The target was an iron-binding zinc finger CDGSH type domain-containing protein from Actinomycetes.

Target sequence: MSEQPEAAVVIKVVDNGPYQVKGPVRVVDHDNNAFDLGPGRTQLLCRCGRSARKPFCDGSHTRTGFAATDRATKPDSDDSAT

Starting antibody Fv, numbered sequentially along each chain: VH: QVQLQESGPGLVKPSETLSLTCTVSGGSISGDFVDWGWIRQPPGKGLEWIGSIEDDEFTDYNPSLKSRVTISVDTSKNQFSLKMNSMTAADTAVYYCAREAIPFGSSPDGSHFEAFDYWGQGTLVTVSS VL: QSALTQPPSVSGAPGQRVAISCTGSSAFGKYGFTVHWYQQLPRTAPKLLIYGNSDRPSGVPDRFSGSQSGTSASLVITGLQPEDEADYFCQSYDGTLQTEVFGTGTKVTVL

All structures and binding effects described here were computed with a model, and none was measured.

## Design 1

Heavy-chain p.Asp32Trp + p.Glu114Ala with light-chain p.Tyr31Met + p.Tyr93Gln greatly reduced predicted binding relative to the starting antibody, the initial reference. Originally, Asp32 lay against target Val14, Glu114 hydrogen-bonded to target Arg41 and Thr42, Tyr31 covered target Leu37, and Tyr93 rested on target Gly40 and Arg41. The variant could not be placed reliably, so its contacts offered no explanation.

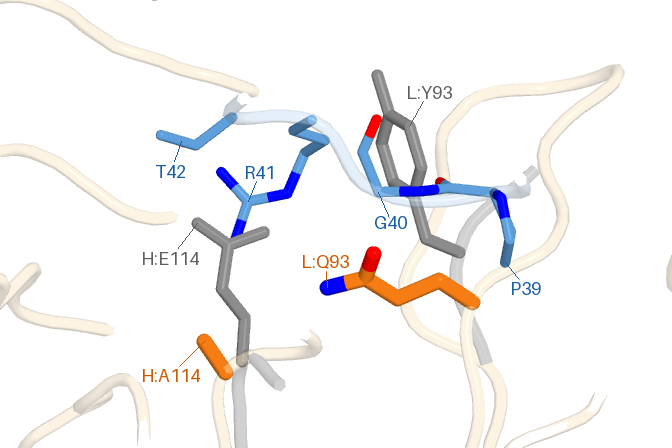
Light-chain p.Tyr93Gln and heavy-chain p.Glu114Ala beside target Pro39 to Thr42, with old side chains gray, new ones orange and target residues blue. Throughout, dashed lines are the polar contacts of just the one model drawn; the text goes by what most predictions agree on, which may be fewer bonds.

## Design 2

Predicted binding was reduced by heavy-chain p.Phe58Gly + p.Gly110Asp with light-chain p.Thr34Ile + p.Tyr93Trp. The light-chain replacements kept their contacts along target Pro39 to Arg41, and Asp110 stayed peripheral. Glycine, however, could not replace the Phe58 ring against target Val10 and Lys22, and heavy-chain Trp49 and Asp60 stopped packing against target Arg41. These losses probably outweighed gains that included a salt bridge from heavy-chain Asp56 to target Lys12.

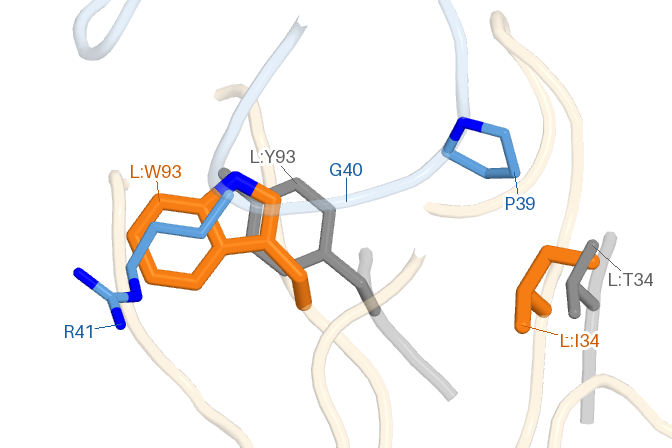
Light-chain p.Tyr93Trp and p.Thr34Ile beside target Pro39, Gly40 and Arg41.

## Design 3

On its own, heavy-chain p.Glu54Asp improved predicted binding. This CDR-H2 residue gave up its hydrogen bond to target Gln20 but kept its salt bridge to target Lys22, while heavy-chain Asp32 gained one to target Lys12. The shorter acid may have let the loops settle better against these lysines. This design became the reference.

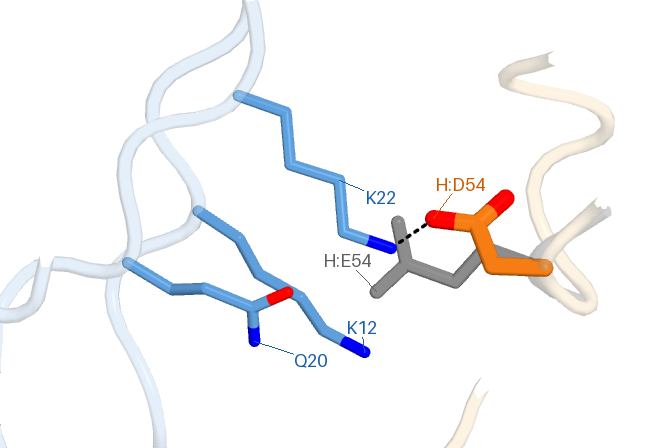
Heavy-chain p.Glu54Asp with target Lys12, Gln20 and Lys22.

## Design 4

Combining heavy-chain p.Phe33Leu + p.Ser52Thr + p.Glu114Thr with light-chain p.Tyr31Leu reduced predicted binding. Phe33 had covered a hydrophobic patch of target Val14, Pro18 and Leu44, whereas leucine reached only target Gln20. Thr114 lost the glutamate's hydrogen bonds, and Leu31 left target Leu37. A new hydrogen bond from Thr52 to target Arg41 apparently could not compensate.

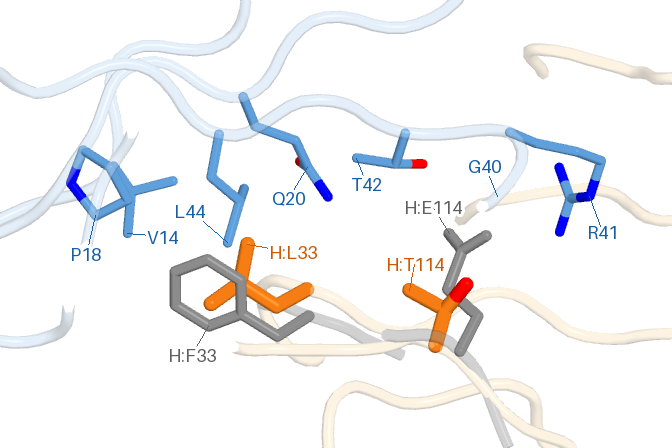
Heavy-chain p.Phe33Leu and p.Glu114Thr with target Val14, Pro18, Gln20, Arg41, Thr42 and Leu44.

## Design 5

With heavy-chain p.Asp109Thr + p.Gly110Ser + p.Glu114Leu and light-chain p.Thr34Ser, predicted binding was essentially unchanged. Ser34 still met target Pro39, but position 109 lost its backbone hydrogen bond to target Arg53, and Leu114 only grazed target Thr42. The glutamate's hydrogen bonds thus seemed dispensable here, which cautioned against blaming their loss for the earlier declines.

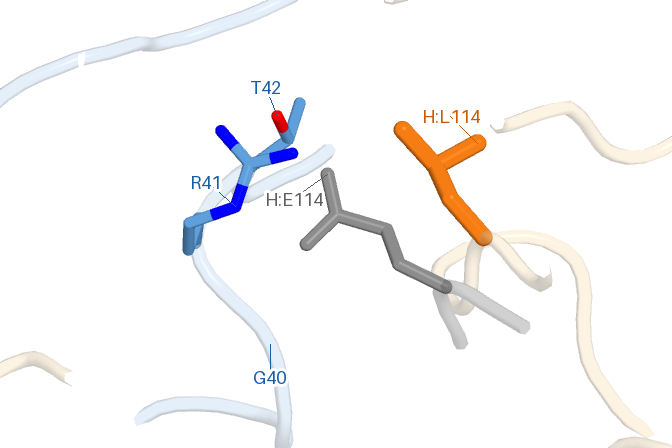
Heavy-chain p.Glu114Leu beside target Gly40, Arg41 and Thr42.

## Design 6

Heavy-chain p.Phe33Val + p.Ser52Arg plus light-chain p.Thr34Ser + p.Glu100Met sharply reduced predicted binding. The antibody shifted, Val33 largely vacated the hydrophobic patch, and Ser34 lost target Pro39. Met100 gave up the salt bridge to target Arg41 just as Arg52 brought a positive charge near it. Poorer packing and poorer charge complementarity were both plausible causes.

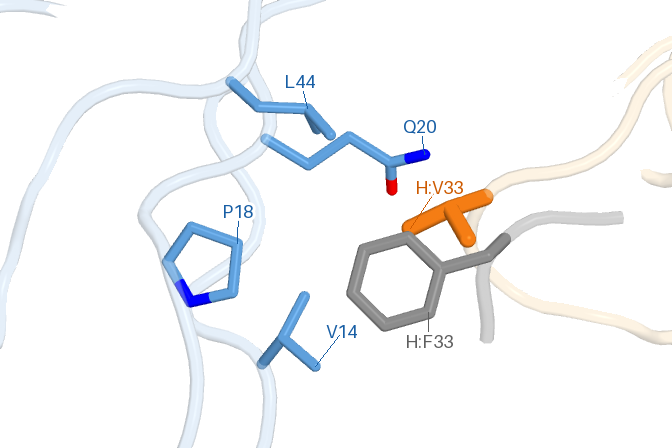
Heavy-chain p.Phe33Val with target Val14, Pro18, Gln20 and Leu44.

## Design 7

Heavy-chain p.Gly31Arg + p.Gly110Tyr with light-chain p.Thr34Val + p.Tyr93Phe left predicted binding about the same. Neither heavy-chain replacement engaged the target consistently. Val34 kept the contact with target Pro39, and Phe93 reached that proline while staying on target Gly40 and Arg41. This loop therefore seemed to accept purely nonpolar partners.

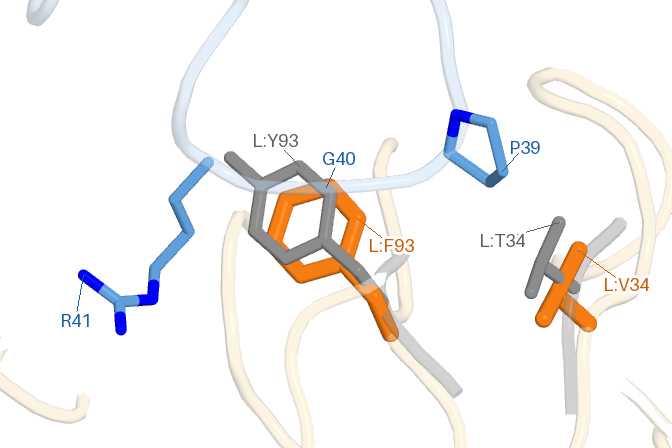
Light-chain p.Tyr93Phe and p.Thr34Val beside target Pro39, Gly40 and Arg41.

## Design 8

Predicted binding was strongly reduced by heavy-chain p.Asp35Leu + p.Glu100Gln + p.Ile102Leu + p.Gly110Ser. Asp35 had paired with target Lys22 and Arg41, which leucine could not do, and Gln100 kept only a neutral hydrogen bond in place of its salt bridge to that arginine. Leu102 still met target Thr42, and position 110 had been marginal. The lost charges were the likeliest cause, despite new salt bridges from heavy-chain Asp56 to target Lys12 and Lys22.

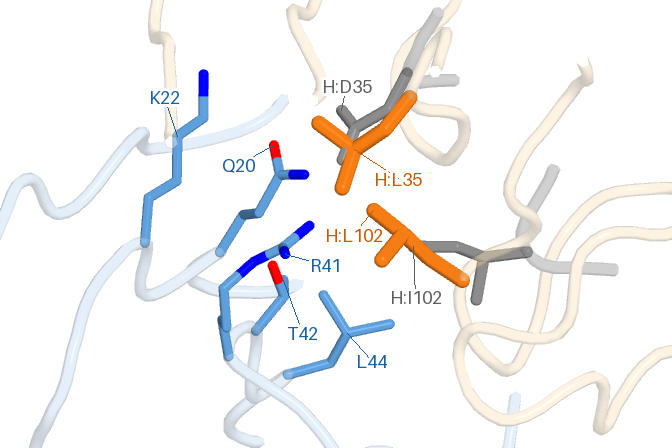
Heavy-chain p.Ile102Leu and p.Asp35Leu with target Lys22, Arg41, Thr42 and Leu44.

## Design 9

Heavy-chain p.Asp35Asn + p.Ser52Gln + p.Asp54Val with light-chain p.Phe33Gly greatly reduced predicted binding. No trustworthy pose emerged. In the reference, both aspartates had paired with target Lys22, and Asp35 also with target Arg41, while the other positions made little or no contact. Neutralizing this acidic surface may have removed what oriented the antibody.

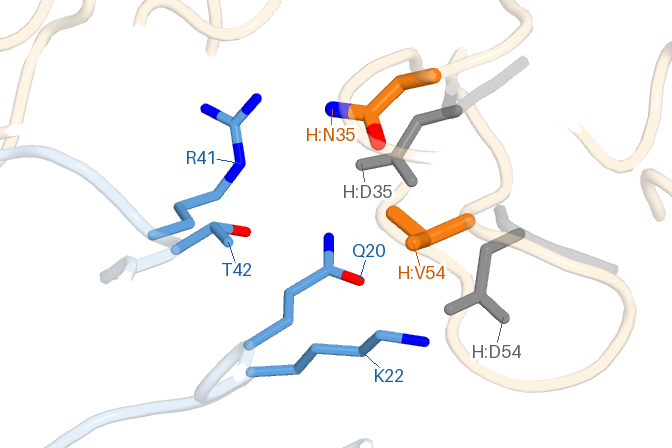
Heavy-chain p.Asp35Asn and p.Asp54Val with target Gln20, Lys22, Arg41 and Thr42.

## Design 10

There was no clear change in predicted binding with heavy-chain p.Asp32His + p.Phe33Tyr and light-chain p.Gly32Asn + p.Phe33Leu. His32 lost the salt bridge to target Lys12 but stayed against target Val14. Tyr33 covered target Val14 and Pro18, though not Leu44, suggesting that another aromatic ring could serve this patch. Neither light-chain replacement made a persistent contact.

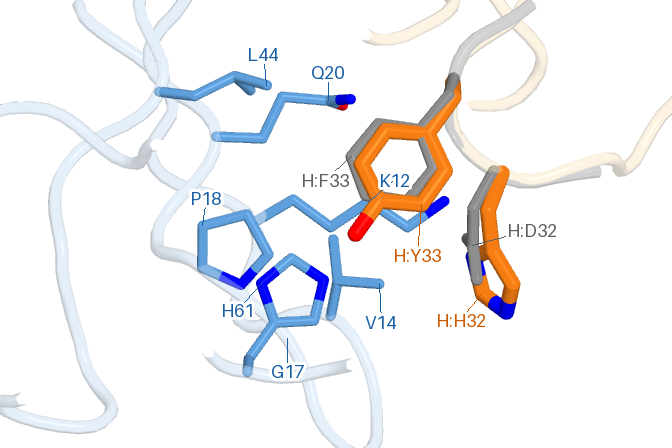
Heavy-chain p.Phe33Tyr and p.Asp32His with target Lys12, Val14, Pro18 and Leu44.

## Design 11

Heavy-chain p.Gly110Pro alone left predicted binding effectively unchanged. Where glycine had only brushed the target, proline settled against target Asp58, and neighboring heavy-chain Asp109 formed a salt bridge with target Arg53. Extra contacts at this edge of CDR-H3 seemed to be worth little.

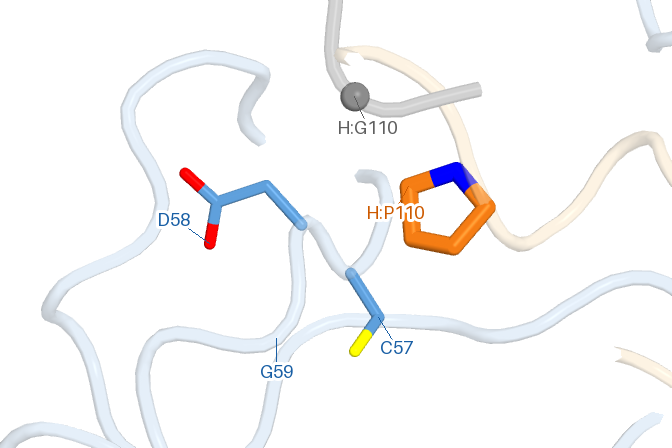
Heavy-chain p.Gly110Pro beside target Cys57, Asp58 and Gly59, with the old binder laid onto the new pose.

## Design 12

For heavy-chain p.Phe58His + p.Asp109Glu with light-chain p.Tyr31Arg + p.Tyr93Leu, predicted binding was roughly unchanged. His58 kept target Lys22 but lost Val10. Arg31 stayed on target Leu37, reached Pro39 and hydrogen-bonded to the Gly40 backbone. Glu109 and Leu93 preserved their predecessors' contacts, so small gains and losses may have canceled.

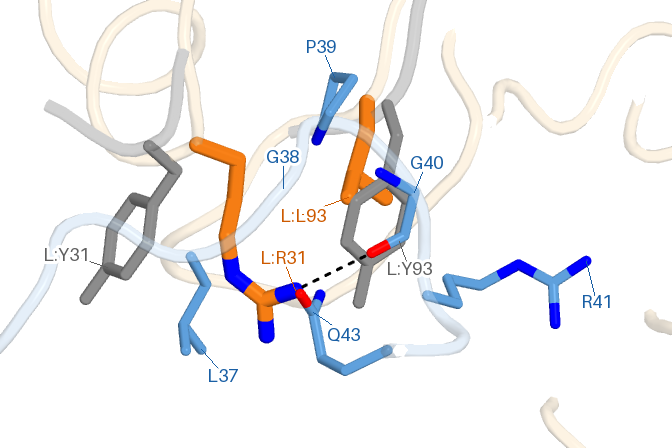
Light-chain p.Tyr31Arg and p.Tyr93Leu along target Leu37 to Arg41.

## Design 13

Heavy-chain p.Asp60Ile + p.Ser111Gly + p.His112Asn with light-chain p.Tyr93His markedly reduced predicted binding. Ile60 still touched target Arg41 but could not form a salt bridge, and heavy-chain Trp49 and light-chain Glu100 no longer packed against that arginine. Asn112 kept target Leu44, Gly111 remained marginal, and His93 stayed on target Gly40 and Arg41. A disrupted arginine site was the most plausible explanation.

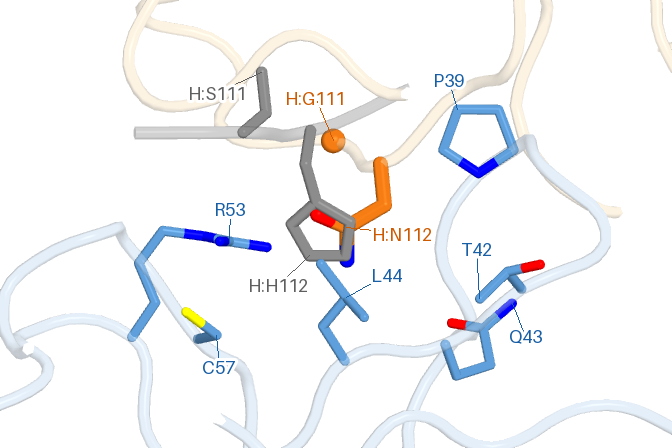
Heavy-chain p.His112Asn and p.Ser111Gly with target Thr42, Leu44, Arg53 and Cys57.

## Design 14

Predicted binding was about the same with heavy-chain p.Phe58Tyr. The ring remained against target Val10 and Lys22, and the residue added hydrogen bonds to the backbone of target Ala8 and Gly23. Such bonds may have done little more than repay the cost of removing water from the hydroxyl.

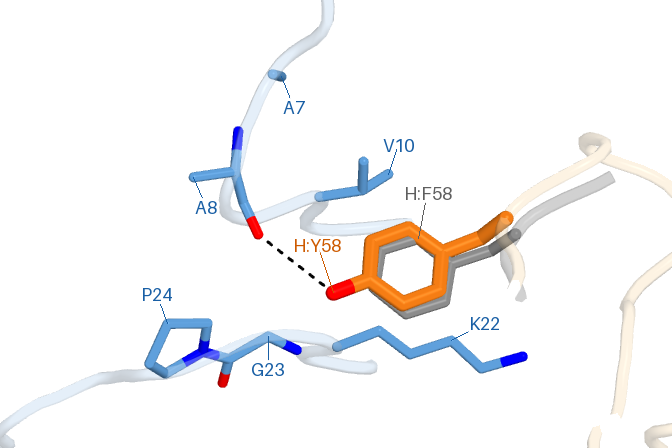
Heavy-chain p.Phe58Tyr with target Ala8, Val10, Lys22 and Gly23.

## Design 15

Heavy-chain p.Phe33Tyr + p.Phe104Gly with light-chain p.Thr34Val + p.Tyr93Phe improved predicted binding. Tyr33, Val34 and Phe93 preserved the existing contacts, while Gly104 abandoned a surface including target Leu44, Cys57 and His61. The pose shifted, bringing heavy-chain Pro108 onto target Leu44 and heavy-chain Phe113 onto target Pro39. The light-chain pair and Tyr33 had appeared in neutral designs, so the gain may have depended on the combination or the new pose. This design became the reference.

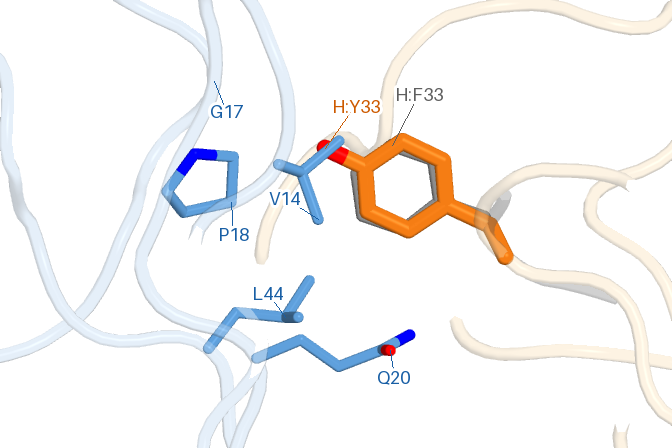
Heavy-chain p.Phe33Tyr with target Val14, Pro18, Gln20 and Leu44.

## Design 16

Predicted binding was improved by heavy-chain p.Phe58Tyr + p.Gly104Phe with light-chain p.Phe28Lys + p.Gln98Phe. The pose moved again, and the restored Phe104 covered target Leu44, Cys57, Gly59 and His61. Tyr58 hydrogen-bonded to the backbone of target Ala8, Lys22 and Gly23. Unlike the glutamine, Phe98 engaged target Gly23, Pro24 and Arg41, whereas Lys28 made no lasting contact. Heavy-chain Asp56 also paired with target Lys12. Broader aromatic packing probably helped, although no substitution was isolated, and the whole set entered the reference.

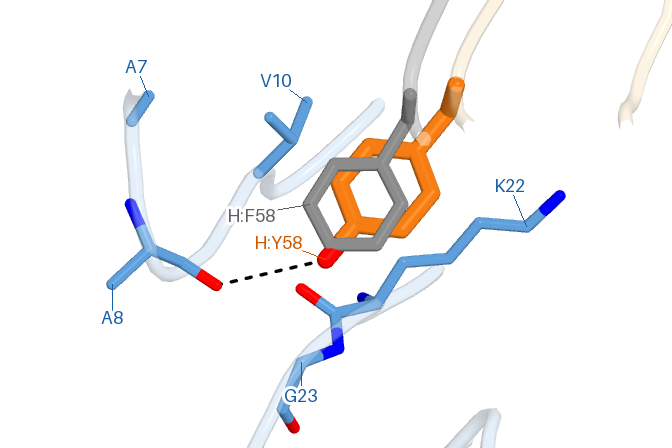
Heavy-chain p.Phe58Tyr with target Ala8, Val10, Lys22 and Gly23.

## Design 17

Heavy-chain p.Glu100Met + p.Phe104Val + p.Ser111Met with light-chain p.Phe33His reduced predicted binding. Met100 lost the salt bridge to target Arg41, and Val104 retained only target Leu44. Met111 gained target Pro39, while His33 made no stable contact. Since glycine at 104 had appeared in an improved design, the missing charge was a stronger suspect than the smaller side chain.

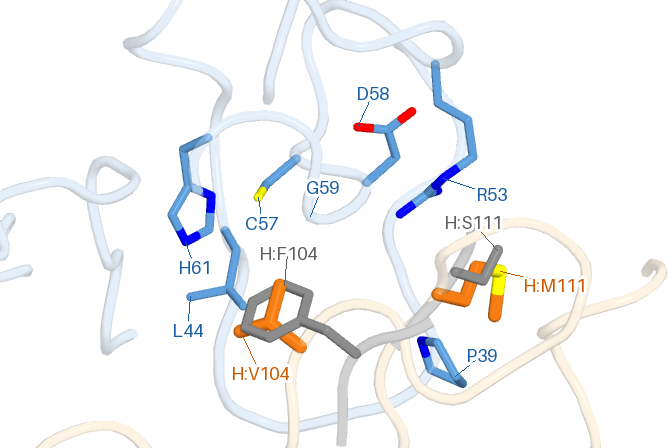
Heavy-chain p.Phe104Val and p.Ser111Met with target Pro39, Leu44, Arg53, Cys57 and His61.

## Design 18

The lone reversion, light-chain p.Phe93Tyr, reduced predicted binding. Either ring lay against target Pro39, Gly40 and Arg41, so local contacts did not explain the difference. Elsewhere, heavy-chain Asp56 lost target Lys12, heavy-chain Tyr58 lost its hydrogen bond to target Lys22, and light-chain Phe98 left target Gly23. The hydroxyl may have subtly disturbed the fit in this background.

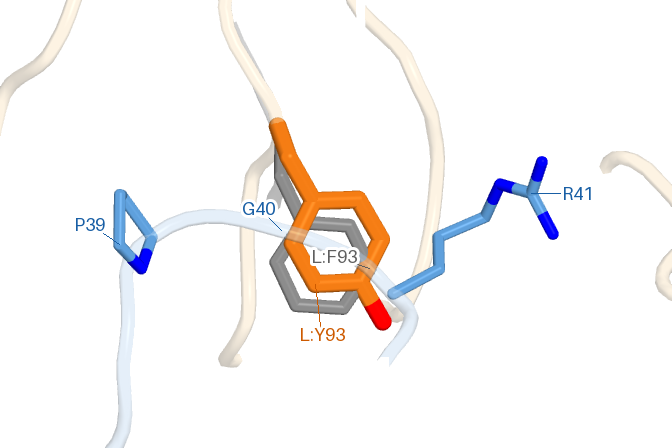
Light-chain p.Phe93Tyr beside target Pro39, Gly40 and Arg41.

## The final design and what the target favored

Design 16 was the best overall, with a confidently modelled interface and greatly improved predicted binding over the start. It carried heavy-chain p.Phe33Tyr + p.Glu54Asp + p.Phe58Tyr and light-chain p.Phe28Lys + p.Thr34Val + p.Tyr93Phe + p.Gln98Phe.

Final sequence: VH: QVQLQESGPGLVKPSETLSLTCTVSGGSISGDYVDWGWIRQPPGKGLEWIGSIDDDEYTDYNPSLKSRVTISVDTSKNQFSLKMNSMTAADTAVYYCAREAIPFGSSPDGSHFEAFDYWGQGTLVTVSS VL: QSALTQPPSVSGAPGQRVAISCTGSSAKGKYGFVVHWYQQLPRTAPKLLIYGNSDRPSGVPDRFSGSQSGTSASLVITGLQPEDEADYFCQSFDGTLFTEVFGTGTKVTVL

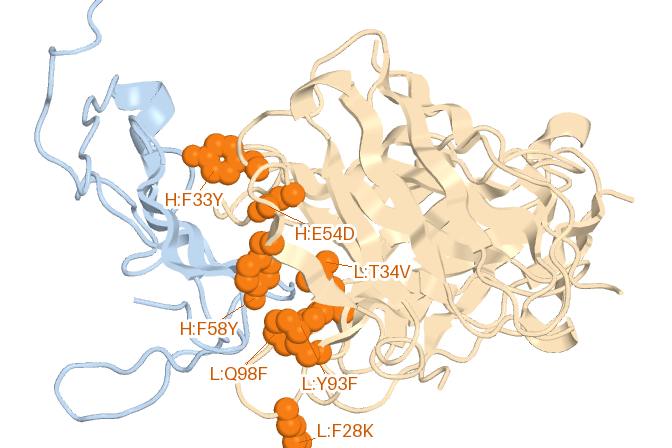
The final complex, with the target pale blue, the binder pale orange and side chains that differ from the start as orange spheres.

Above all, the predictions favored acids around target Arg41 and Lys22. Heavy-chain Asp35, Asp60 and Glu100 and light-chain Glu100 served the arginine, while heavy-chain Asp35 and Asp54 served the lysine, with aspartate preferred over glutamate at 54. Every design that neutralized any of these had reduced predicted binding, although other substitutions always came along.

Around this charged core, the predictions favored rings: heavy-chain 33 on target Val14, Pro18 and Leu44, heavy-chain 58 on target Val10 and Lys22, and light-chain 98 near target Pro24. Light-chain 93, on target Pro39 to Arg41, preferred phenylalanine to tyrosine in the final background. Heavy-chain Phe104 covered a broad surface but was not indispensable, and heavy-chain 109, 110 and 114 tolerated change. The changes to avoid, on these predictions, were removing charge from the acidic cluster and replacing the rings at heavy-chain 33 or 58 with smaller, nonaromatic residues.